Target, the hSac2 domain of human tumor protein p63-regulated gene 1 protein: ATRPGAIETAMEDLKGHVAETSGETIQGFWLLTKIDHWNNEKERILLVTDKTLLICKYDFIMLSCVQLQRIPLSAVYRICLGKFTFPGMSLDKRQGEGLRIYWGSPEEQSLLSRWNPWSTEVPYATFTEHPMKYTSEKFLEICKLSGFMSKLVPAIQNAHKNSTGSGRGKKLM

Starting design, a 91-residue minibinder: NVTIEVIKRTPEEQYKEDKKEFKERVKILKKLVKKEIKKIKEAAEEAGEEAEEEAKKEIKEVYEKAAKKLIEAYNELLVNPLYTTLIIRKN

In silico complex, binder last:
């Protein structure tokens, strides 16, 4: 994203999409770096609503969302955070802090799904801050993990409360 | 009610856990490869000579996909640990 106004355009585009598809309440908008399985860095726009985490690959040249992944916040069961580290030998090309979000069920079927390498979808995503090069001062904070975390965690907690079914824990003998 | 449990591990502890998970993923991959190849061979036996060449292509794709997944899993073992875990629990 290098043009003036491109981030604002993406915000309006994605806000319109959310408004058209649901009555969900937008908690915030972030521009972060996603780290894939090959250790490649990808730019992603993240939206958090009261129910959903949206991960968007946005084409700032075409001004359109190319890919949109929707993750129910009530399906998030684990978040890992901390500094990127590596075993003693230096294959580590990354410094700084990361955030990894896991979704799905932690039950037996979810464990099998996590261990199923044939799945084309991985049930987690890793993020770090976005390098800040080309945005207005008011968008400096949307590139930071701390702001994202501060909205994401309460949204996850609230989503779990609102979707809670308590019968799952009952014993069946 | 929903609570968040915080689990902190040293980088060494996290690596050991990740390595255990990697080993389990390899075991599962081997089982899934065997099952998928068996299904492809059985389907080809039901279908004629044309199906044999298609089955060979499909089997090759199974092995290529398995190799890619193994390499991806191994790369994940090398990239990080992130050593503070927040677990969401329902009470």
């Amino acid at each position: 994203a290098t043009r003036p106004g491109a981030i604002e355009t993406a915000m309006e585009d994605l806000k319109g999409h959310v408004a058209e598809t649901s009555g969900e309440t937008i908690q915030g908008f972030w521009l972060l770096t996603k780290i894939d399985h090959w250790n490649n860095e990808k730019e992603r726009i993240l939206l958090v609503t009261d129910k959903t985490l949206l991960i968007c690959k946005y084409d700032f040249i075409m001004l359109s969302c190319v890919q949109l992944q929707r993750i129910p916040l009530s399906a998030v069961y684990r978040i890992c955070l901390g500094k990127f580290t590596f075993p003693g030998m230096s294959l580590d090309k990354r410094q700084g802090e990361g955030l990894r979000i896991y979704w799905g069920s932690p039950e037996e079927q979810s464990l099998l799904s996590r261990w199923n390498p044939w799945s084309t979808e991985v049930p987690y995503a890793t993020f770090t801050e976005h390098p800040m090069k080309y945005t207005s001062e008011k968008f400096l904070e949307i590139c930071k993990l701390s702001g994202f975390m501060s909205k994401l965690v309460p949204a996850i907690q609230n989503a779990h409360k609102n979707s809670t079914g308590s019968g799952r824990g009952k014993k069946l003998m | 009610n929903v609570t968040i449990e915080v689990i902190k591990r040293t980088p060494e502890e996290q690596y050991k856990e990740d390595k255990k998970e990697f080993k389990e993923r390899v075991k599962i991959l081997k089982k899934l490869v065997k099952k998928e190849i068996k299904k492809i061979k059985e389907a080809a036996e039901e279908a004629g000579e044309e199906a044999e060449e298609e089955a060979k292509k499909e089997i090759k794709e199974v092995y290529e996909k398995a190799a890619k997944k193994l390499i991806e899993a191994y790369n994940e073992l090398l990239v990080n640990p992130l050593y503070t875990t927040l677990i969401i629990r329902k009470n």

The site has two main parts. The binder's second strand pairs its backbone with target Y77, I79 and L81, while binder L82, in the preceding loop, sits among target C80, L81, F84 and G98 to R100. The binder's two helices meet target W38 and a loop carrying target W115, P117 and W118.

All structures and binding outcomes here are computed, not measured. Residues belong to the binder unless marked as the target's, and the parent is the best design so far.

## Design 1: L32→M

L32, in the first helix, rests on target P117. With L32→M, the binder slightly outperforms the starting design in prediction and becomes the parent. M32 lies against target L112 and N116 instead, perhaps because its flexible side chain adapts to the loop.

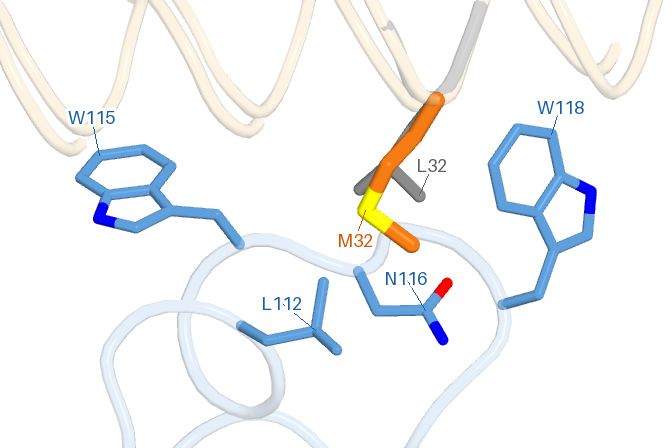
L32→M near target L112, W115, N116 and W118, with the old side chain gray, the new one orange and target residues blue. Dashes in these pictures mark polar contacts in a single prediction; some don't hold up in repeat predictions, and the text doesn't count them.

## Design 2: T85→F

T85, on the pairing strand, touches target R78 and C80. After T85→F, the complex is predicted to form less readily. The ring cannot be placed reliably, so crowding against the target strand is only a guess.

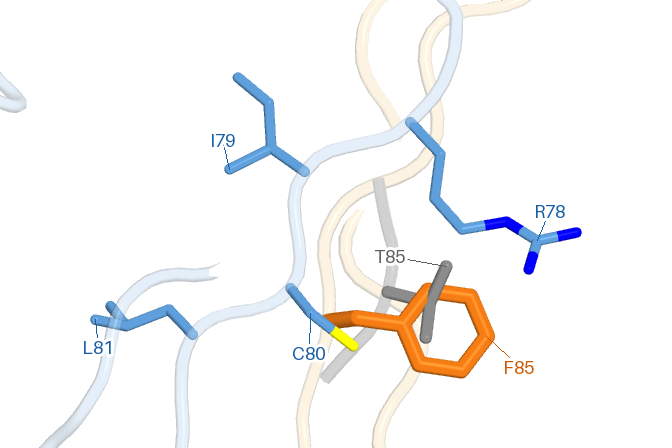
T85→F beside target R78, I79, C80 and L81.

## Design 3: M32→F/N80→Q

M32 touches target L112 and N116, and N80 makes a backbone hydrogen bond with target T85. With M32→F/N80→Q, the binder likely ranks alongside the parent, which stays. F32 meets target P117 and W118, and Q80 meets target R100. The mutations may each be neutral, or may cancel.

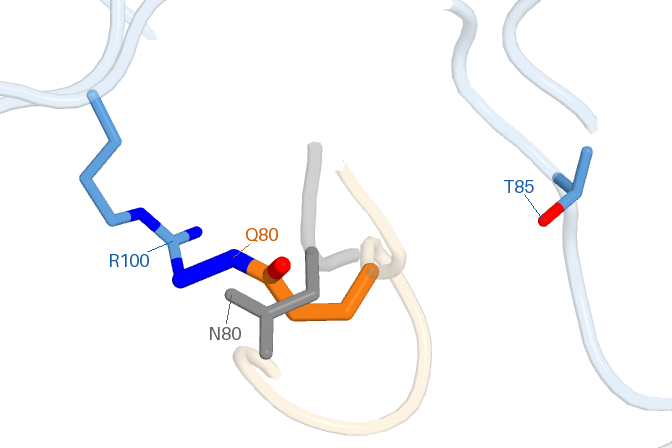
N80→Q with target T85 and R100.

## Design 4: V33→F/L82→F

V33, in the first helix, has no consistent partner, while L82 touches target G82 and F84. The V33→F/L82→F change seems to hurt predicted binding. Neither ring has a dependable modelled position, and either could be too bulky.

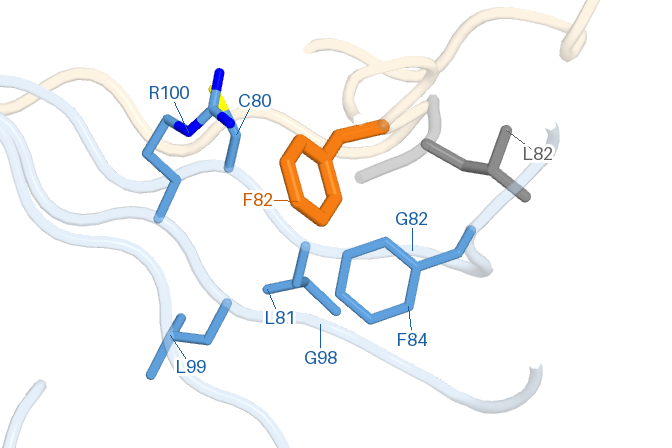
L82→F among target C80, F84, L99 and R100.

## Design 5: A66→V/N75→Y/Y83→I

In the second helix, A66 grazes target P117 and N75 grazes target H37 and W38. On the strand, Y83 touches target G82. Adding A66→V/N75→Y/Y83→I is expected to weaken binding. The new geometry is too uncertain to assign a cause.

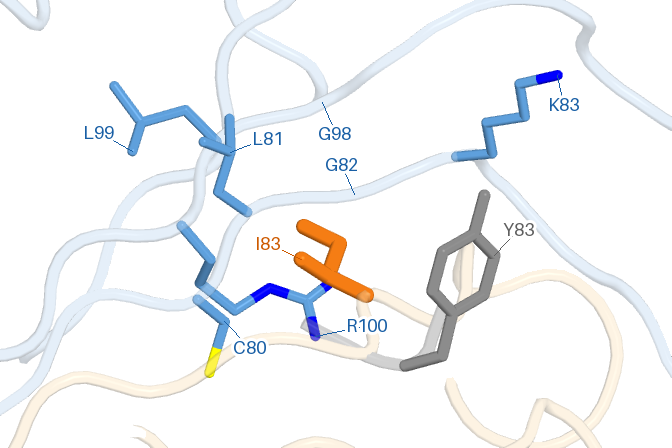
Y83→I near target L81, G82 and K83.

## Design 6: N80→Q/L82→V

In the loop, N80 bonds backbone to backbone with target T85, and L82 contacts target G82 and F84. With N80→Q/L82→V, the binder performs like the parent in prediction, and neither mutation is kept. A smaller hydrophobic residue at 82 appears tolerable in this pairing, although neither side chain is placed with confidence.

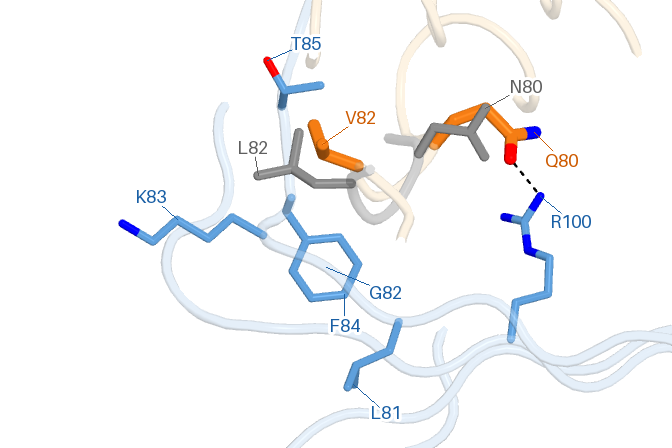
N80→Q/L82→V near target G82, F84, T85 and R100.

## Design 7: L82→Q

L82→Q alone replaces the leucine lying against target G82 and F84. The complex is expected to form less readily. The glutamine's position is unclear, but a polar amide probably suits this largely nonpolar contact poorly.

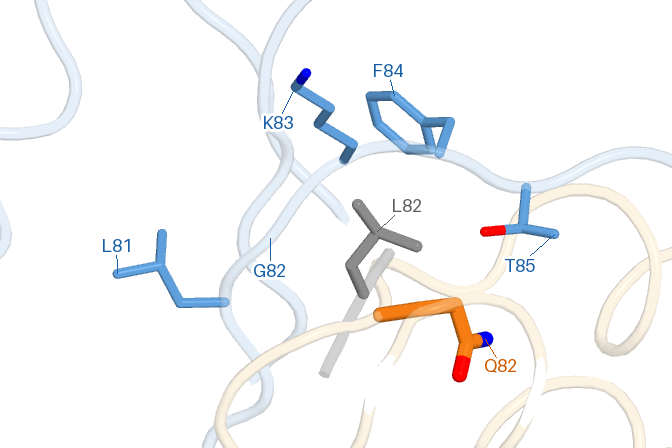
L82→Q beside target L81 through T85.

## Design 8: T85→D

T85 lies against target R78 and C80. With T85→D, the binder likely ranks above the parent, and the mutation is carried forward. D85 forms a salt bridge with target R78, and I87 now leans on the same arginine. Charge pairing plausibly explains why aspartate helps where phenylalanine does not.

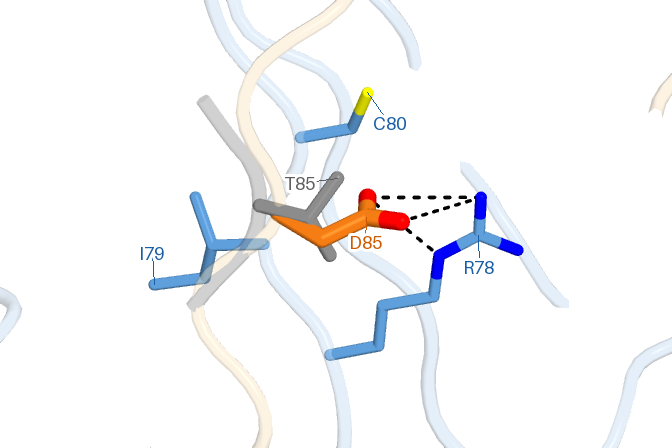
T85→D beside target R78, I79 and C80.

## Design 9: R25→L/M32→F

In the first helix, R25 touches target L111 and W115, and M32 now touches target P117 and W118. The R25→L/M32→F change seems to help predicted binding, giving a new parent. Both positions keep their partners, F32 adds target L112, and E21 gains a salt bridge with target R114. Fuller hydrophobic coverage of the loop may contribute, but neither mutation can claim the credit alone.

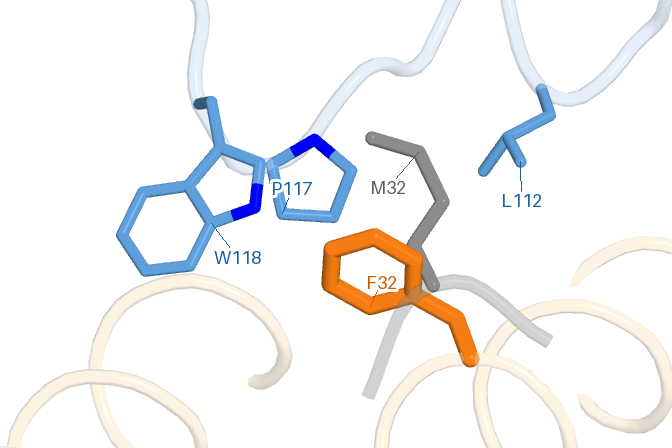
M32→F with target L112, P117 and W118.

## Design 10: F32→L

F32 spans target L112, P117 and W118. Adding F32→L should leave predicted binding about the same, so the parent stays. Of those partners, L32 retains only target W118. The ring appears dispensable here, which hints that L25 matters to the previous gain.

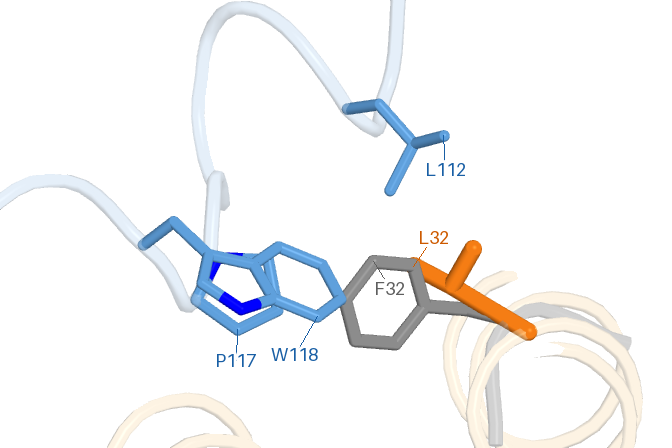
F32→L with target L112, P117 and W118.

## Design 11: L82→I/Y83→F

L82 sits in the pocket formed by target C80 to G82, F84 and G98 to R100, and Y83 hydrogen-bonds to the backbone of target T85. With L82→I/Y83→F, the binder is predicted to fall far short of the parent. I82 keeps the same neighbors, while F83 trades target T85 for target K83 and a backbone bond with target G82. The missing hydroxyl or isoleucine's branching near the backbone could be responsible.

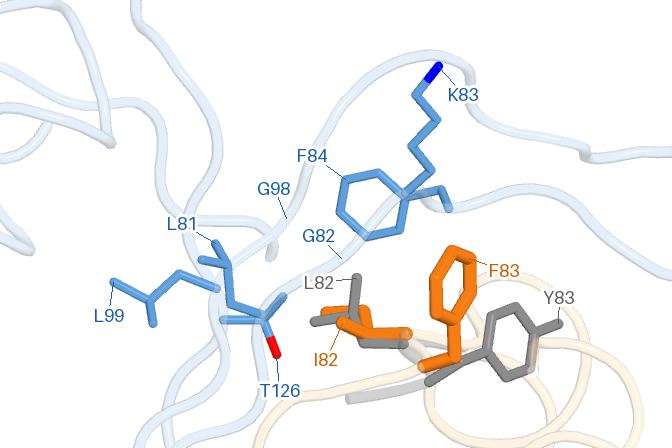
L82→I/Y83→F among target G82, K83, F84 and L99.

## Design 12: N1→D/E76→Y/V79→M

N1 has no regular partner. In the second helix, E76 hydrogen-bonds to target Y102 and Y124, and V79 brushes target N39 and F86. After N1→D/E76→Y/V79→M, the modelled complex forms less readily. D1 gains a salt bridge with target R168, and M79 remains peripheral. Y76 keeps the bond to target Y102 but loses that to target Y124, a possible cost.

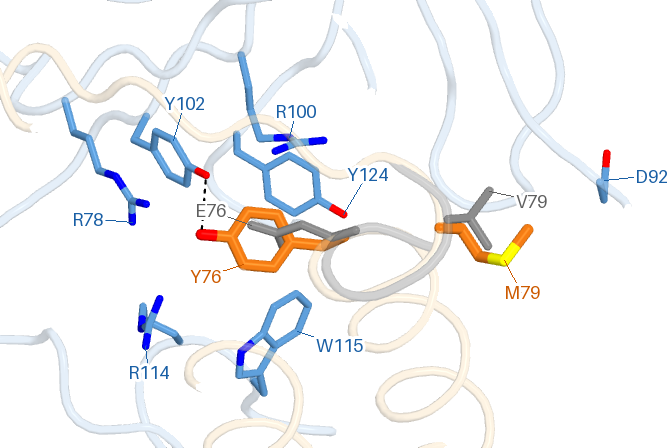
E76→Y/V79→M near target D92, R100, Y102, W115 and Y124.

## Design 13: F32→H/A73→L/Y83→L

F32 touches target L112, P117 and W118, A73 in the second helix touches target W115, and Y83 bonds to target T85. With F32→H/A73→L/Y83→L, the binder likely ranks below the parent. H32 loses target L112, L73 still meets target W115, and L83 touches target T85 without the hydrogen bond. Losing the tyrosine is again a suspect, though not isolated.

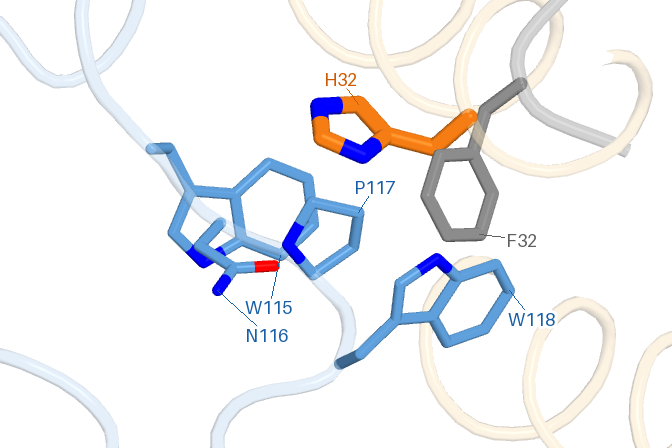
F32→H beside target W115 through W118.

## Design 14: Y15→M/I87→V

Y15, in the first helix, rests on target P87, and I87, on the strand, rests on target R78. The Y15→M/I87→V change seems to hurt in the prediction. M15 finds no lasting partner and V87 only skims target Y77, so lost packing at either position could explain it.

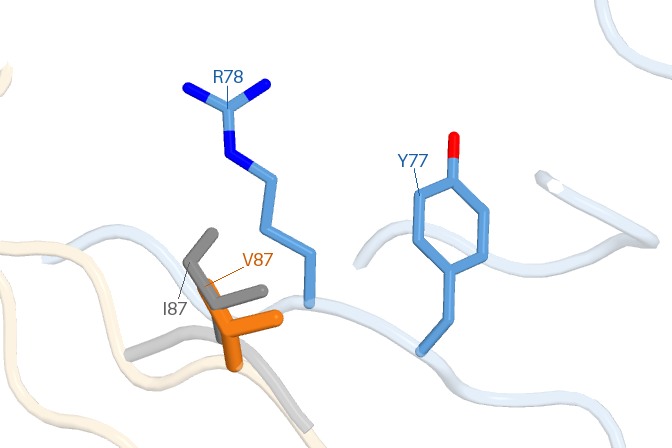
I87→V beside target Y77 and R78.

## Design 15: L25→R/L78→F/K90→N

L25 touches target L111 and W115, L78 in the second helix grazes target F86, and K90, at the strand's end, lies against target H160 and T164. Adding L25→R/L78→F/K90→N is expected to make binding much tighter, and this becomes the parent. N90 hydrogen-bonds to target H160, R25 keeps target W115, and F78 still hardly reaches target F86. The new bond is a plausible contributor, but these contacts do not fully explain so large a gain.

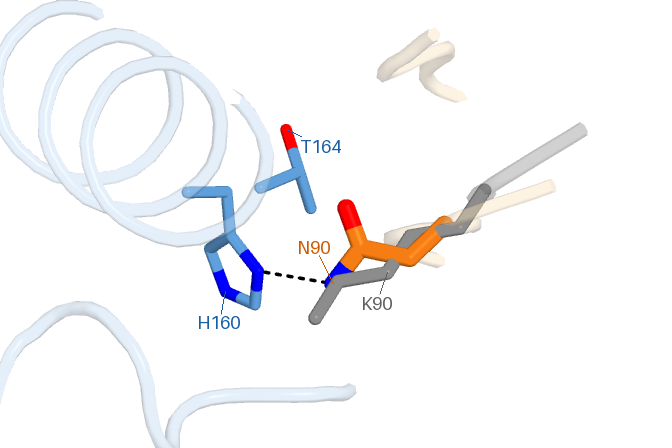
K90→N with target H160 and T164.

## Design 16: R9→M/I71→K/D85→S

R9, in the first strand, has no stable contact. I71, in the second helix, lies on target W38, and D85 pairs with target R78. With R9→M/I71→K/D85→S, the binder underperforms the parent in prediction. M9 remains unengaged, K71 still meets target W38, and S85 hydrogen-bonds to target R78. Losing the salt bridge is a likely cost, consistent with design 8, though the other mutations may contribute.

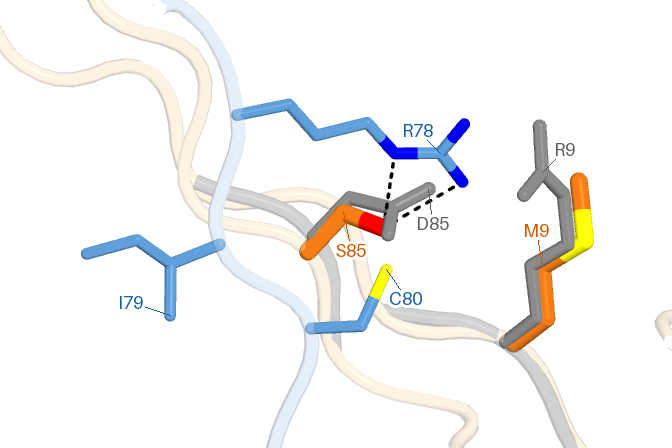
R9→M/D85→S with target R78, I79 and C80.

## Design 17: F32→L

In this parent, F32 touches target N116 and P117. After F32→L, the complex is predicted to form less readily. L32 keeps only target N116, and nearby I28 and L29 lose contacts with the loop. The same mutation is neutral in design 10, so the ring's value apparently depends on the rest of the binder.

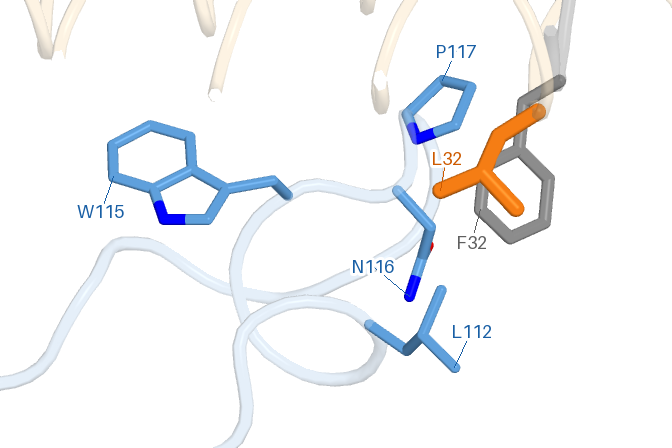
F32→L near target L112, W115, N116 and P117.

## What the target wants

The best overall is design 15, predicted to bind far better than the start. It carries L32→F/L78→F/T85→D/K90→N, with position 25 back at arginine.

Its sequence: NVTIEVIKRTPEEQYKEDKKEFKERVKILKKFVKKEIKKIKEAAEEAGEEAEEEAKKEIKEVYEKAAKKLIEAYNELFVNPLYTDLIIRNN

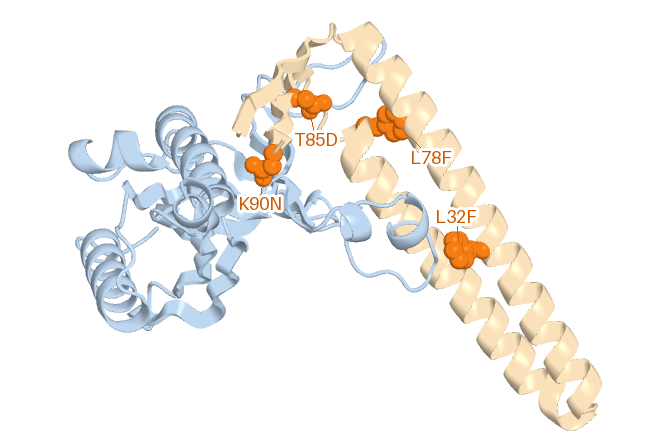
The final complex, with the target pale blue, the binder pale orange and side chains that differ from the start as orange spheres.

The predictions favor a strand that pairs with the target backbone through T84, L86 and I88, with aspartate at 85 facing target R78. That aspartate is the clearest gain from a single mutation. Asparagine at 90, bonding to target H160, belongs to the best combination, though its effect is not separated from those of R25 and F78.

They also favor an aliphatic residue at 82, with leucine the safest choice, and hydrophobic helix faces against target W38 and the target loop from W115 to W118. At 32, phenylalanine matches or beats leucine, depending on context. Y15, E76, Y83 and I87 look worth keeping for their packing or hydrogen bonds, although that evidence comes from combined mutations.

The predictions argue against a bulky aromatic at 85 and a polar side chain at 82, and every design that replaces Y83 ranks below its parent.